# Designing a nanobody against a cupin barrel protein

The surface this nanobody covers takes in a short helix, the loop leading into it, and neighbouring strands and loops, where aromatic side chains lie among acidic ones. It belongs to a Cupin 2 conserved barrel domain-containing protein from Gammaproteobacteria.

Target sequence: MSLQNILQTFAVINPNKQVSTEIADSSLYQRLNEDYNSFKGCELVSCYTFDKDWDSWEIHPAGDELVILMSGLVTFVIESGVETRETCLSKPGDYVVVPKGHWHTARLSKSSTVLFITPGEDTQHRSA

Starting nanobody, 118 residues: QVQLVETGGGLVQPGGSLKLSCAASGSTISDLLTGWYRQAPGKQRELVATMLLTGTTSSEDSVKGRFTISRDNAKNTVYLQMNSLKPEDTAVYYCNALDPRQGGVLYWGQGTQVTVSS

Folding the sequences together gives this model.
């Protein structure tokens, strides 16, 4: 067993609750698709540091996403039917659940590091 | 939006060398996780080499010792130096970039053809 840092090396939890490590390089998402049966039944534990608003919206049709603030200040904007809801994560440990099938994006006031647990199967994007 | 444009492909004899360039616009290359890939006729696109934000590089075993990824931050460009080229290196070569500051959004170039033939 070796020490990992979630900012450099992500974790995949497979349907049998086994954990694999995956270096976060430019081949990451190709490997997730190819090596994990199109990511069926898997969760990705990832961590990113953002310094500006997202350029796009995301949707995760396969399940709920956990979004956990590690540092900084970020507002997640989540569509729910005809409404949108904003949730501001401002203290380390604050989190929000993005429900299955809801478009969401992020607005930042400052550089922020966010941990995600994502059911990544069939994730889609659209322009902001 | 990040755009990537590959250049430098061409026809070369076995044992020869080529240097591919991937010019980025819309973001600073040192903020991106970059890589080179190739797709030979009838085969799936395969990883050739990657570079992390720190500049740490890795190459696949099939090209190790022969191909080197590098970057020039002043030119906003990542390179693939290909030496000791073999006919089996014939492929379309693509660069890509993953932007961690946008949550892992992935961008691809259009590709450049490398043909190793006598």
């Amino acid at each position: 067993m070796s020490l990992q840092n979630i900012l450099q090396t992500f974790a995949v939890i497979n349907p049998n609750k086994q954990v694999s490590t995956e270096i976060a390089d430019s081949s990451l998402y190709q490997r997730l698709n190819e090596d994990y049966n199109s990511f069926k039944g898997c969760e990705l534990v990832s961590c990113y540091t953002f310094d500006k608003d997202w350029d796009s919206w995301e949707i995760h049709p396969a399940g709920d996403e956990l979004v956990i603030l590690m540092s900084g200040l970020v507002t997640f904007v989540i569509e729910s039917g005809v409404e949108t809801r904003e949730t501001c994560l401002s203290k380390p440990g604050d989190y929000v659940v993005v429900p299955k099938g809801h478009w969401h994006t992020a607005r930042l006031s400052k550089s922020s590091t966010v941990l995600f647990i994502t059911p990544g199967e069939d994730t889609q994007h659209r322009s902001a | 939006q990040v755009q990537l444009v590959e250049t430098g492909g061409g026809l070369v004899q076995p044992g020869g060398s080529l240097k591919l360039s991937c010019a980025a616009s819309g973001s600073t290359i040192s903020d991106l996780l970059t890589g080179w890939y190739r797709q030979a006729p009838g085969k799936q696109r395969e990883l050739v080499a990657t570079m992390l934000l720190t500049g740490t590089t890795s190459s696949e075993d099939s090209v190790k010792g022969r191909f080197t990824i590098s970057r020039d931050n002043a030119k906003n460009t990542v390179y693939l130096q290909m030496n000791s080229l073999k006919p089996e290196d014939t492929a379309v070569y693509y660069c890509n970039a993953l932007d961690p500051r946008q949550g892992g959004v992935l961008y691809w170039g259009q590709g450049t053809q490398v043909t190793v033939s006598s």

All structures here are computed, so every effect on binding is a prediction rather than a measurement. Numbering is sequential along each chain and follows no antibody scheme. Mutations are always in the binder, and each candidate is compared with the parent sequence, the best design up to that point.

1. Bearing Leu52 to Glu in CDR2, with Gly103 to Pro and Gly104 to Arg in CDR3, the binder is predicted to bind far less strongly. Its Leu52 rests on target Ile23 and Asp25, while both glycines skim target Tyr29 and Tyr48. The candidate has no reliable pose; an acid beside target Asp25 or a stiffened CDR3 could be responsible.

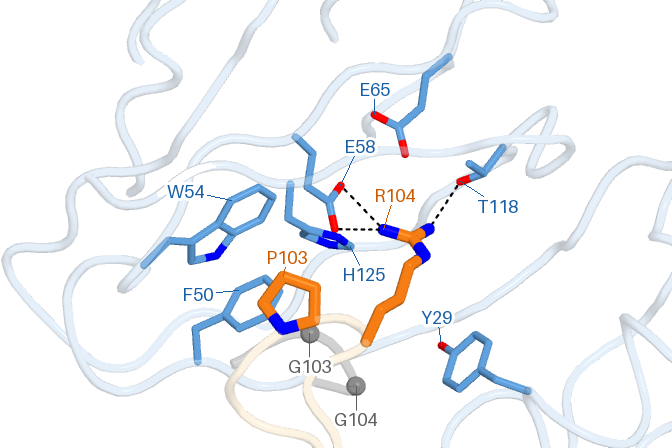
Gly104 to Arg and Gly103 to Pro near target Tyr29, Trp54 and Glu58, with old side chains gray, new ones orange and target residues blue. In every panel, a dashed line is a polar contact in that particular model; the text goes by what most predictions agree on, which may be fewer bonds.

2. The complex with the Thr34 to Met variant is modelled as much less tight. This CDR1 threonine only grazes target Ser26, and the mutant cannot be placed with confidence, so the contacts leave the loss unexplained.

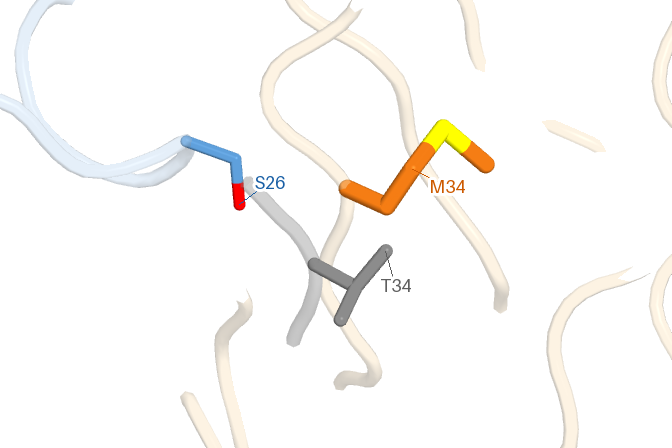
Thr34 to Met beside target Ser26.

3. As for Leu33 to Ala, Asn96 to Ser and Gly103 to Arg, predicted binding ends up far worse. In the parent sequence, CDR1 Leu33 leans on target Asp25, and CDR3 Asn96 hydrogen-bonds to both backbone and side chain of target Ser26. A shorter serine might miss those bonds, but there is no dependable pose to check.

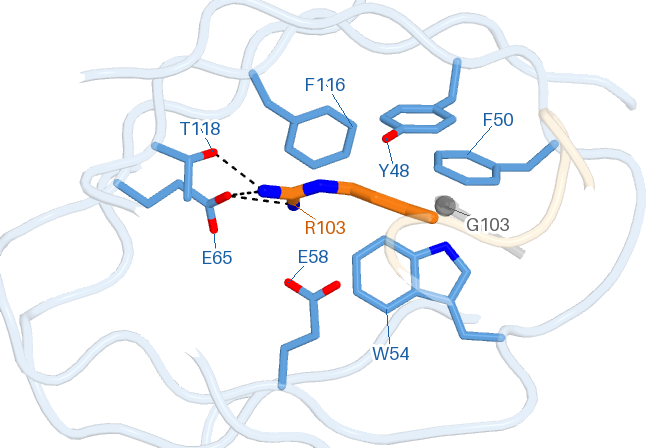
Gly103 to Arg among target Tyr48, Trp54, Glu58 and Glu65.

4. The computed outcome of Thr34 to His, Leu98 to Tyr and Arg101 to Lys is a large loss of binding. Beforehand, CDR3 sets Leu98 against target Ser26 and Tyr29 and pairs its Arg101 with target Asp51. No convincing complex emerges afterwards, and this candidate cannot separate the three effects.

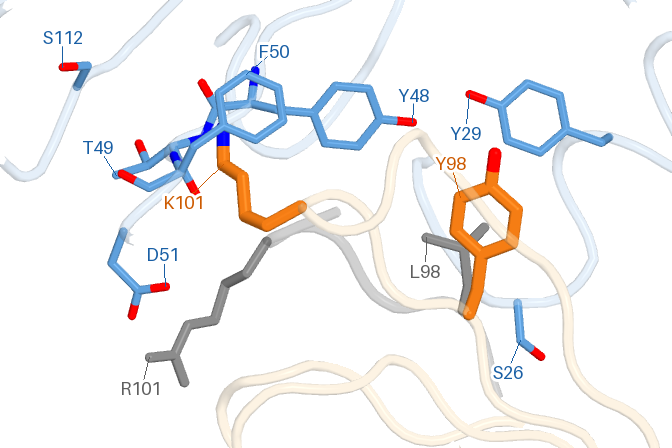
Arg101 to Lys and Leu98 to Tyr, overlaid on the parent pose near target Tyr29 and Asp51.

5. With Leu33 to Tyr, Leu98 to Phe and Leu106 to Trp, the binder is expected to hold the target much more weakly. The three leucines gather around target Asp25, Ser26 and Tyr29, the last of them only lightly. Three aromatic replacements may overcrowd this patch, though their placement is uncertain.

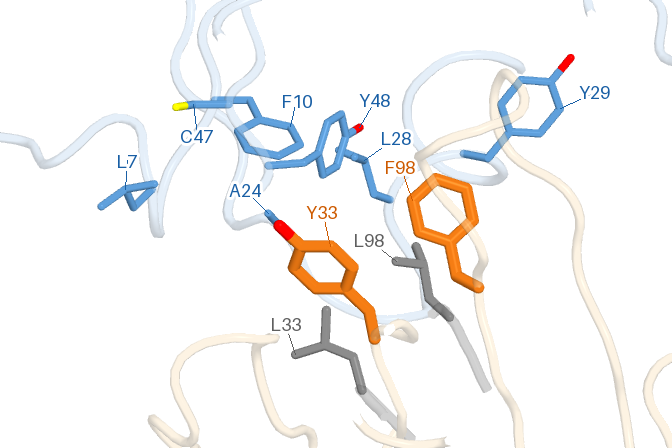
Leu33 to Tyr and Leu98 to Phe near target Ala24, Leu28 and Tyr29.

6. The complex carrying Arg101 to Lys alone is predicted to be far less tight. Lysine keeps the charge that pairs with target Asp51, yet no trustworthy pose results. This suggests that the present loop arrangement depends on arginine's reach or its broad hydrogen-bonding group, and this mutation could suffice to explain candidate 4.

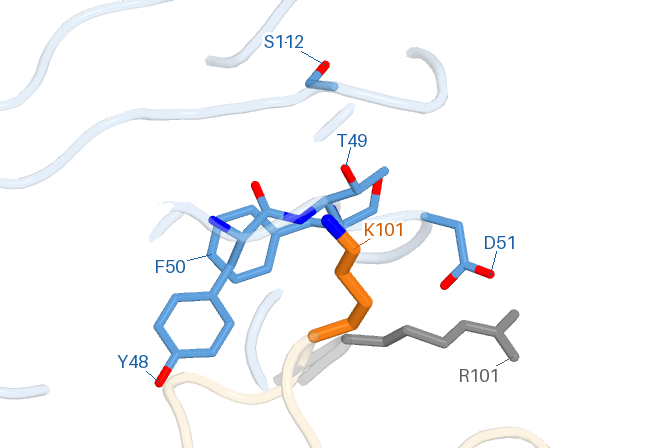
Arg101 to Lys, overlaid on the parent pose near target Phe50 and Asp51.

7. As for Leu98 to Ala, the binder ends up binding much worse in the model. Alanine still touches target Ser26 but no longer reaches target Tyr29. The pose shifts, and although binder Leu33 and Leu52 gain packing, binder Gly35 and framework Tyr37 lose their hydrogen bonds to target Ser26. The leucine's bulk probably helps keep the binder in register.

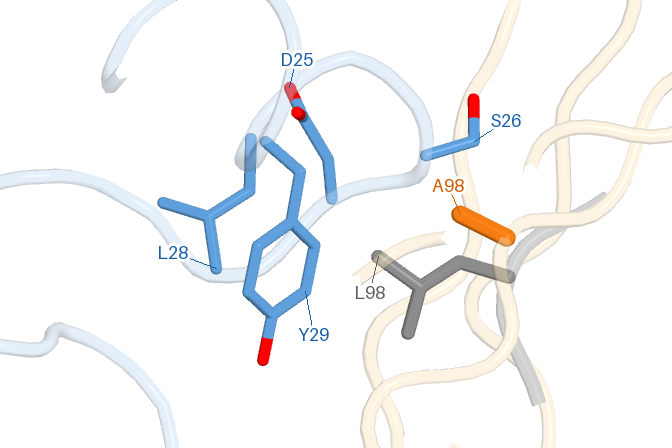
Leu98 to Ala beside target Ser26, Leu28 and Tyr29.

8. The predicted result of Arg101 to Pro is a steep drop in binding. Proline cannot form the salt bridge to target Asp51 and also restricts the CDR3 backbone. Either could explain why the model finds no settled pose.

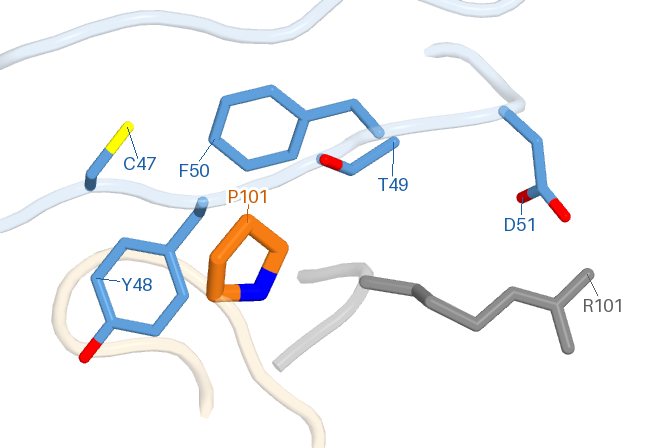
Arg101 to Pro, overlaid on the parent pose near target Tyr48 and Asp51.

9. Bearing Arg101 to Ser, Gln102 to Lys and Gly103 to Phe, the binder is predicted to bind more strongly, and this becomes the parent sequence. Its Ser101 lies against target Trp54, giving up the bridge to target Asp51. Its Lys102 trades glutamine's hydrogen bonds to the target backbone for a salt bridge with target Asp55 and contact with target His125. Where glycine hardly touched, Phe103 nestles among target Tyr29, Leu32, Phe39, Leu44, Gly120 and Thr123, its backbone bonding to target Glu58 and His125. The pose shifts, bringing binder Thr28 and Asp31 to target Lys52 while some framework contacts with the helix go. Filling a largely hydrophobic pocket is an attractive explanation, but the credit belongs to the trio.

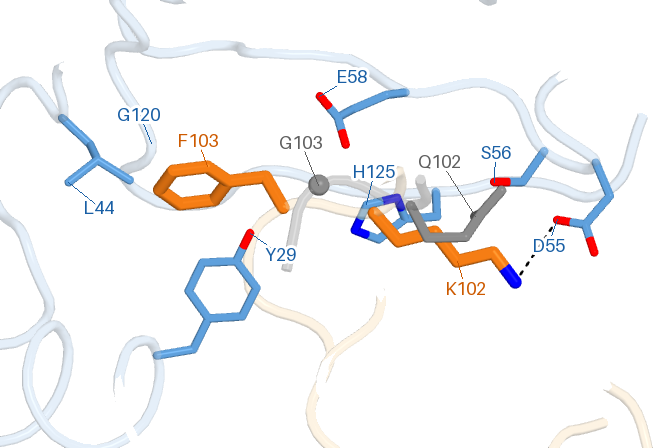
Gly103 to Phe and Gln102 to Lys near target Tyr29, Leu44, Asp55 and His125, with the old binder overlaid on the new pose.

10. The complex with Gly35 to Ile, Leu52 to Ile and Leu53 to Met is computed to be far weaker. In the parent sequence, the Gly35 backbone bonds to target Ser26, and the two CDR2 leucines meet target Asp25 and Tyr48. There may be no room for a branched side chain at 35, though the new pose is too uncertain to tell.

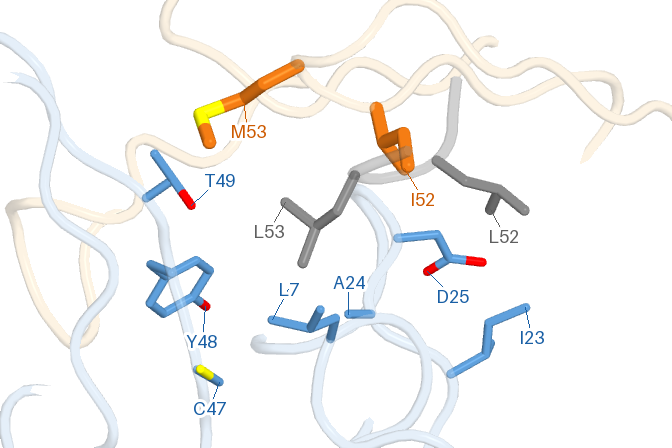
Leu53 to Met and Leu52 to Ile, overlaid on the parent pose near target Asp25 and Tyr48.

11. As for Leu98 to Ser, Pro100 to Tyr and Gly104 to Trp, modelled binding ends up much worse. The tryptophan spreads over target Tyr29, Leu32, Asn33 and Phe39, and the tyrosine keeps proline's contact with target Tyr48. However, serine surrenders leucine's packing against target Ser26, Leu28 and Tyr29, and binder Gly35 loses its hydrogen bond. That echoes candidate 7 and may outweigh the added surface.

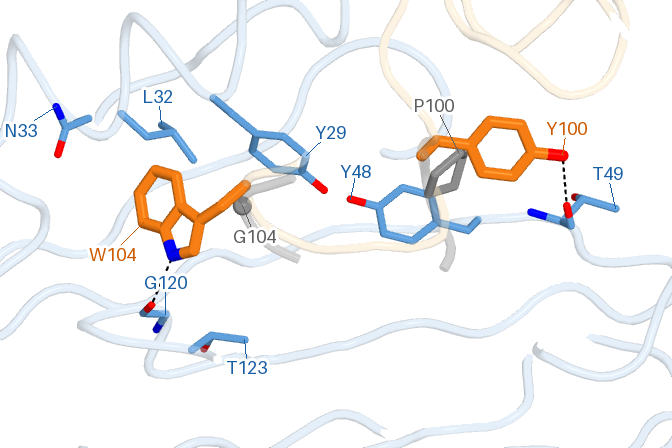
Gly104 to Trp and Pro100 to Tyr near target Tyr29, Leu32 and Tyr48.

12. The expected outcome of Leu53 to Val, Ser101 to Met and Gly104 to Tyr is a large loss of affinity. Valine still meets target Tyr48, methionine touches target Phe50 as well as Trp54, and tyrosine lies along the target helix. These contacts do not explain the loss; perhaps CDR3 needs glycine's backbone freedom at 104.

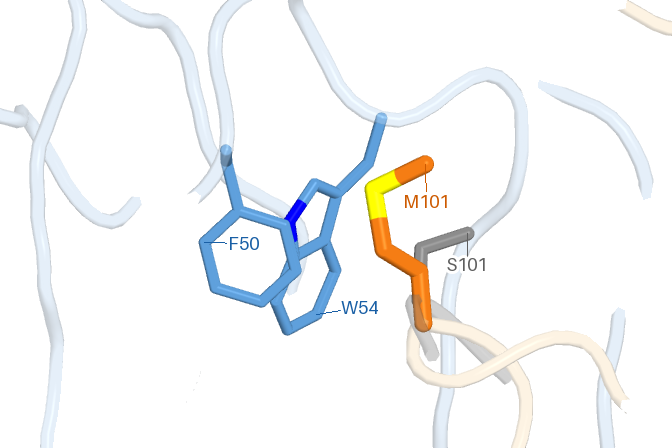
Ser101 to Met beside target Phe50 and Trp54.

13. Carrying Thr54 to Asp, Leu98 to Gly and Phe103 to Ile, the binder is predicted to bind far more weakly. Its Thr54 has no consistent partner, whereas its Leu98 and Phe103 both press on the target helix. Removing one side chain and shrinking the other plausibly undermines that packing, and no credible pose remains.

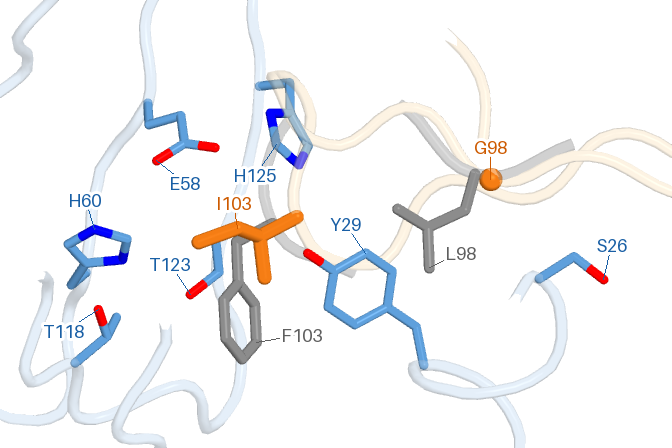
Phe103 to Ile and Leu98 to Gly near target Ser26, Tyr29 and His125.

14. The complex with Thr50 to Lys, Lys102 to Thr and Phe103 to Arg is modelled as far less tight. Binder Lys50 gains a salt bridge to target Asp25, and Arg103 pairs with target Glu58 and Glu65. But the arginine abandons phenylalanine's hydrophobic partners, and the bridges to target Asp55 and Lys52 disappear. The new ion pairs may not repay these losses and the cost of burying charge.

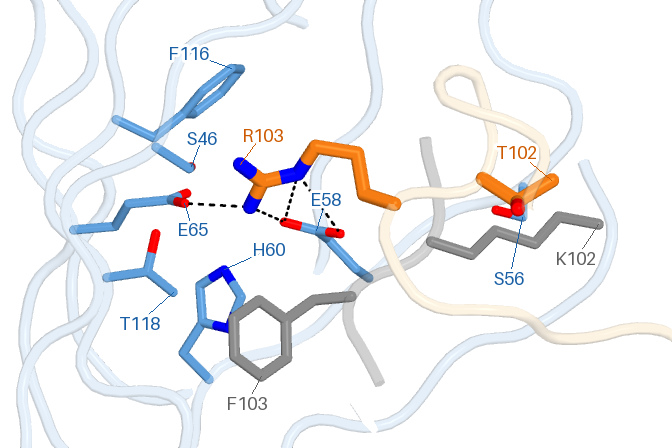
Phe103 to Arg and Lys102 to Thr near target Glu58, Glu65 and Phe116.

15. As for Leu33 to Ala alone, predicted binding ends up better, and the mutation is carried forward. Alanine lets go of target Ala24 but stays on target Ser26. Binder Tyr37 moves a hydrogen bond from target Ser26 to Ser27, and binder Trp108 gains one to target Gln30, suggesting that the framework resettles against the helix. The same mutation appears in candidate 3, but with other changes and a different CDR3.

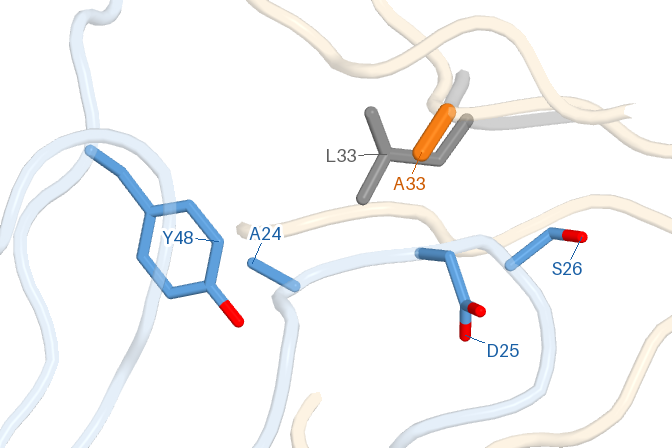
Leu33 to Ala beside target Ala24, Asp25 and Ser26.

16. The computed outcome of Ser58 to Leu is essentially no change in binding. This CDR2 serine has no regular contact, while leucine reaches target Ile23. That peripheral touch seems to add little, and the parent sequence keeps serine.

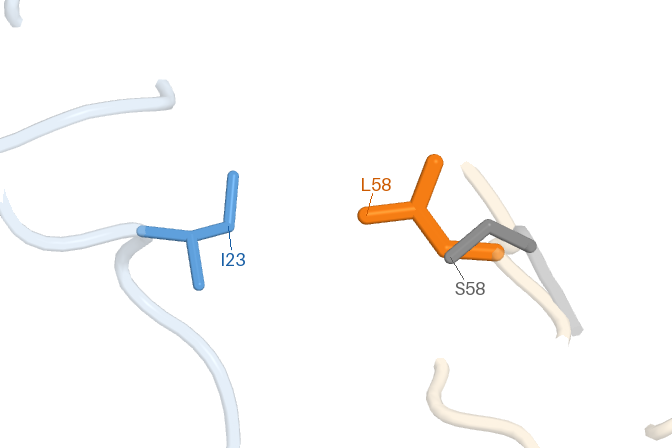
Ser58 to Leu beside target Ile23.

17. With Leu53 to Ile, Thr54 to Lys and Gly104 to Ser, the binder is expected to bind much less strongly. In the parent sequence, Leu53 rests on target Tyr48, Thr54 brushes target Leu7 and Gln8, and Gly104 skims target Tyr29. The candidate has no well-defined pose, so the cause stays open, though it again alters both 53 and 104.

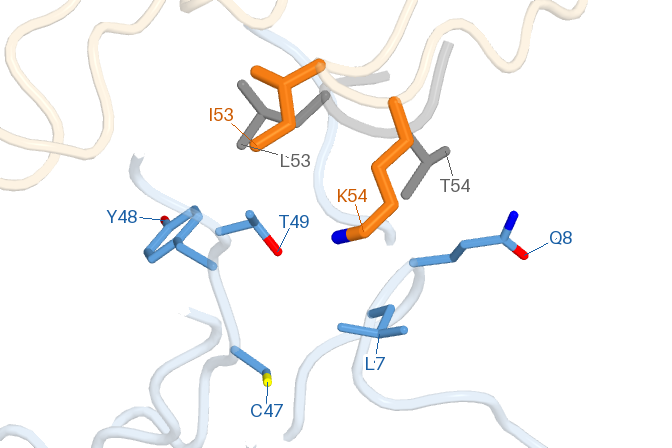
Thr54 to Lys and Leu53 to Ile, overlaid on the parent pose near target Leu7, Gln8 and Tyr48.

18. The complex with Asp31 to Glu, Ala33 to Ile and Leu106 to Glu is predicted to be tighter, and all three are kept. Binder Glu31 exchanges a salt bridge with target Lys52 for a hydrogen bond to the backbone of target Asp51, whose like charge remains close. Binder Ile33 spans target Ala24 to Ser26, while Glu106 keeps contact with target Tyr29 but releases Gln30. Binder Tyr37 and Thr50 gain hydrogen bonds to target Ser26, as binder Gly35 loses its own and Tyr37 sheds contacts with target Ser27. Since alanine also helps at 33, local fit probably matters more there than size, though isoleucine's share is not isolated.

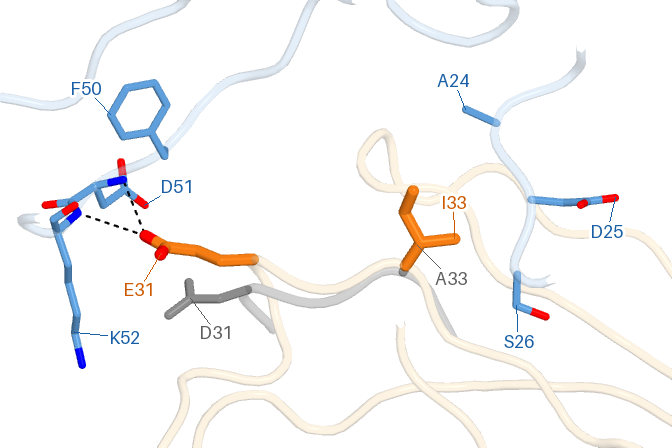
Asp31 to Glu and Ala33 to Ile near target Ala24, Ser26, Asp51 and Lys52.

Candidate 18 is the best design overall, predicted to bind far better than the start through a confidently modelled interface. It differs from the start by carrying Glu31, Ile33, Ser101, Lys102, Phe103 and Glu106.

Final sequence: QVQLVETGGGLVQPGGSLKLSCAASGSTISELITGWYRQAPGKQRELVATMLLTGTTSSEDSVKGRFTISRDNAKNTVYLQMNSLKPEDTAVYYCNALDPSKFGVEYWGQGTQVTVSS

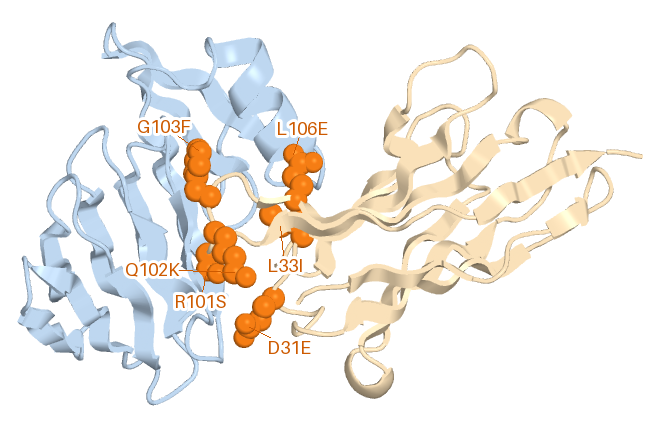
The final complex, with the target pale blue, the binder pale orange and side chains that differ from the start as orange spheres.

The predictions favor a binder that holds two neighbouring patches. Around target Ser26 and the helix, they favor hydrogen bonds from binder Tyr37, Thr50 and Asn96, supported by leucines at 52 and 98 and an aliphatic residue, alanine or isoleucine, at 33. At the second patch they favor binder Ser101, Lys102 and Phe103 as a set: a small residue on target Trp54, a positive charge by target Asp55, and an aromatic ring among target Leu32, Phe39 and Leu44. Alongside, binder Leu53 and Pro100 cover target Tyr48.

They disfavor shortening binder Leu98 or putting methionine at 34. With less certainty, because these mutations come only in groups, they also disfavor aromatics at 98, arginine at 103 and replacement of Gly104. Extra contacts and salt bridges do not by themselves improve predicted binding, particularly when existing hydrophobic packing is given up.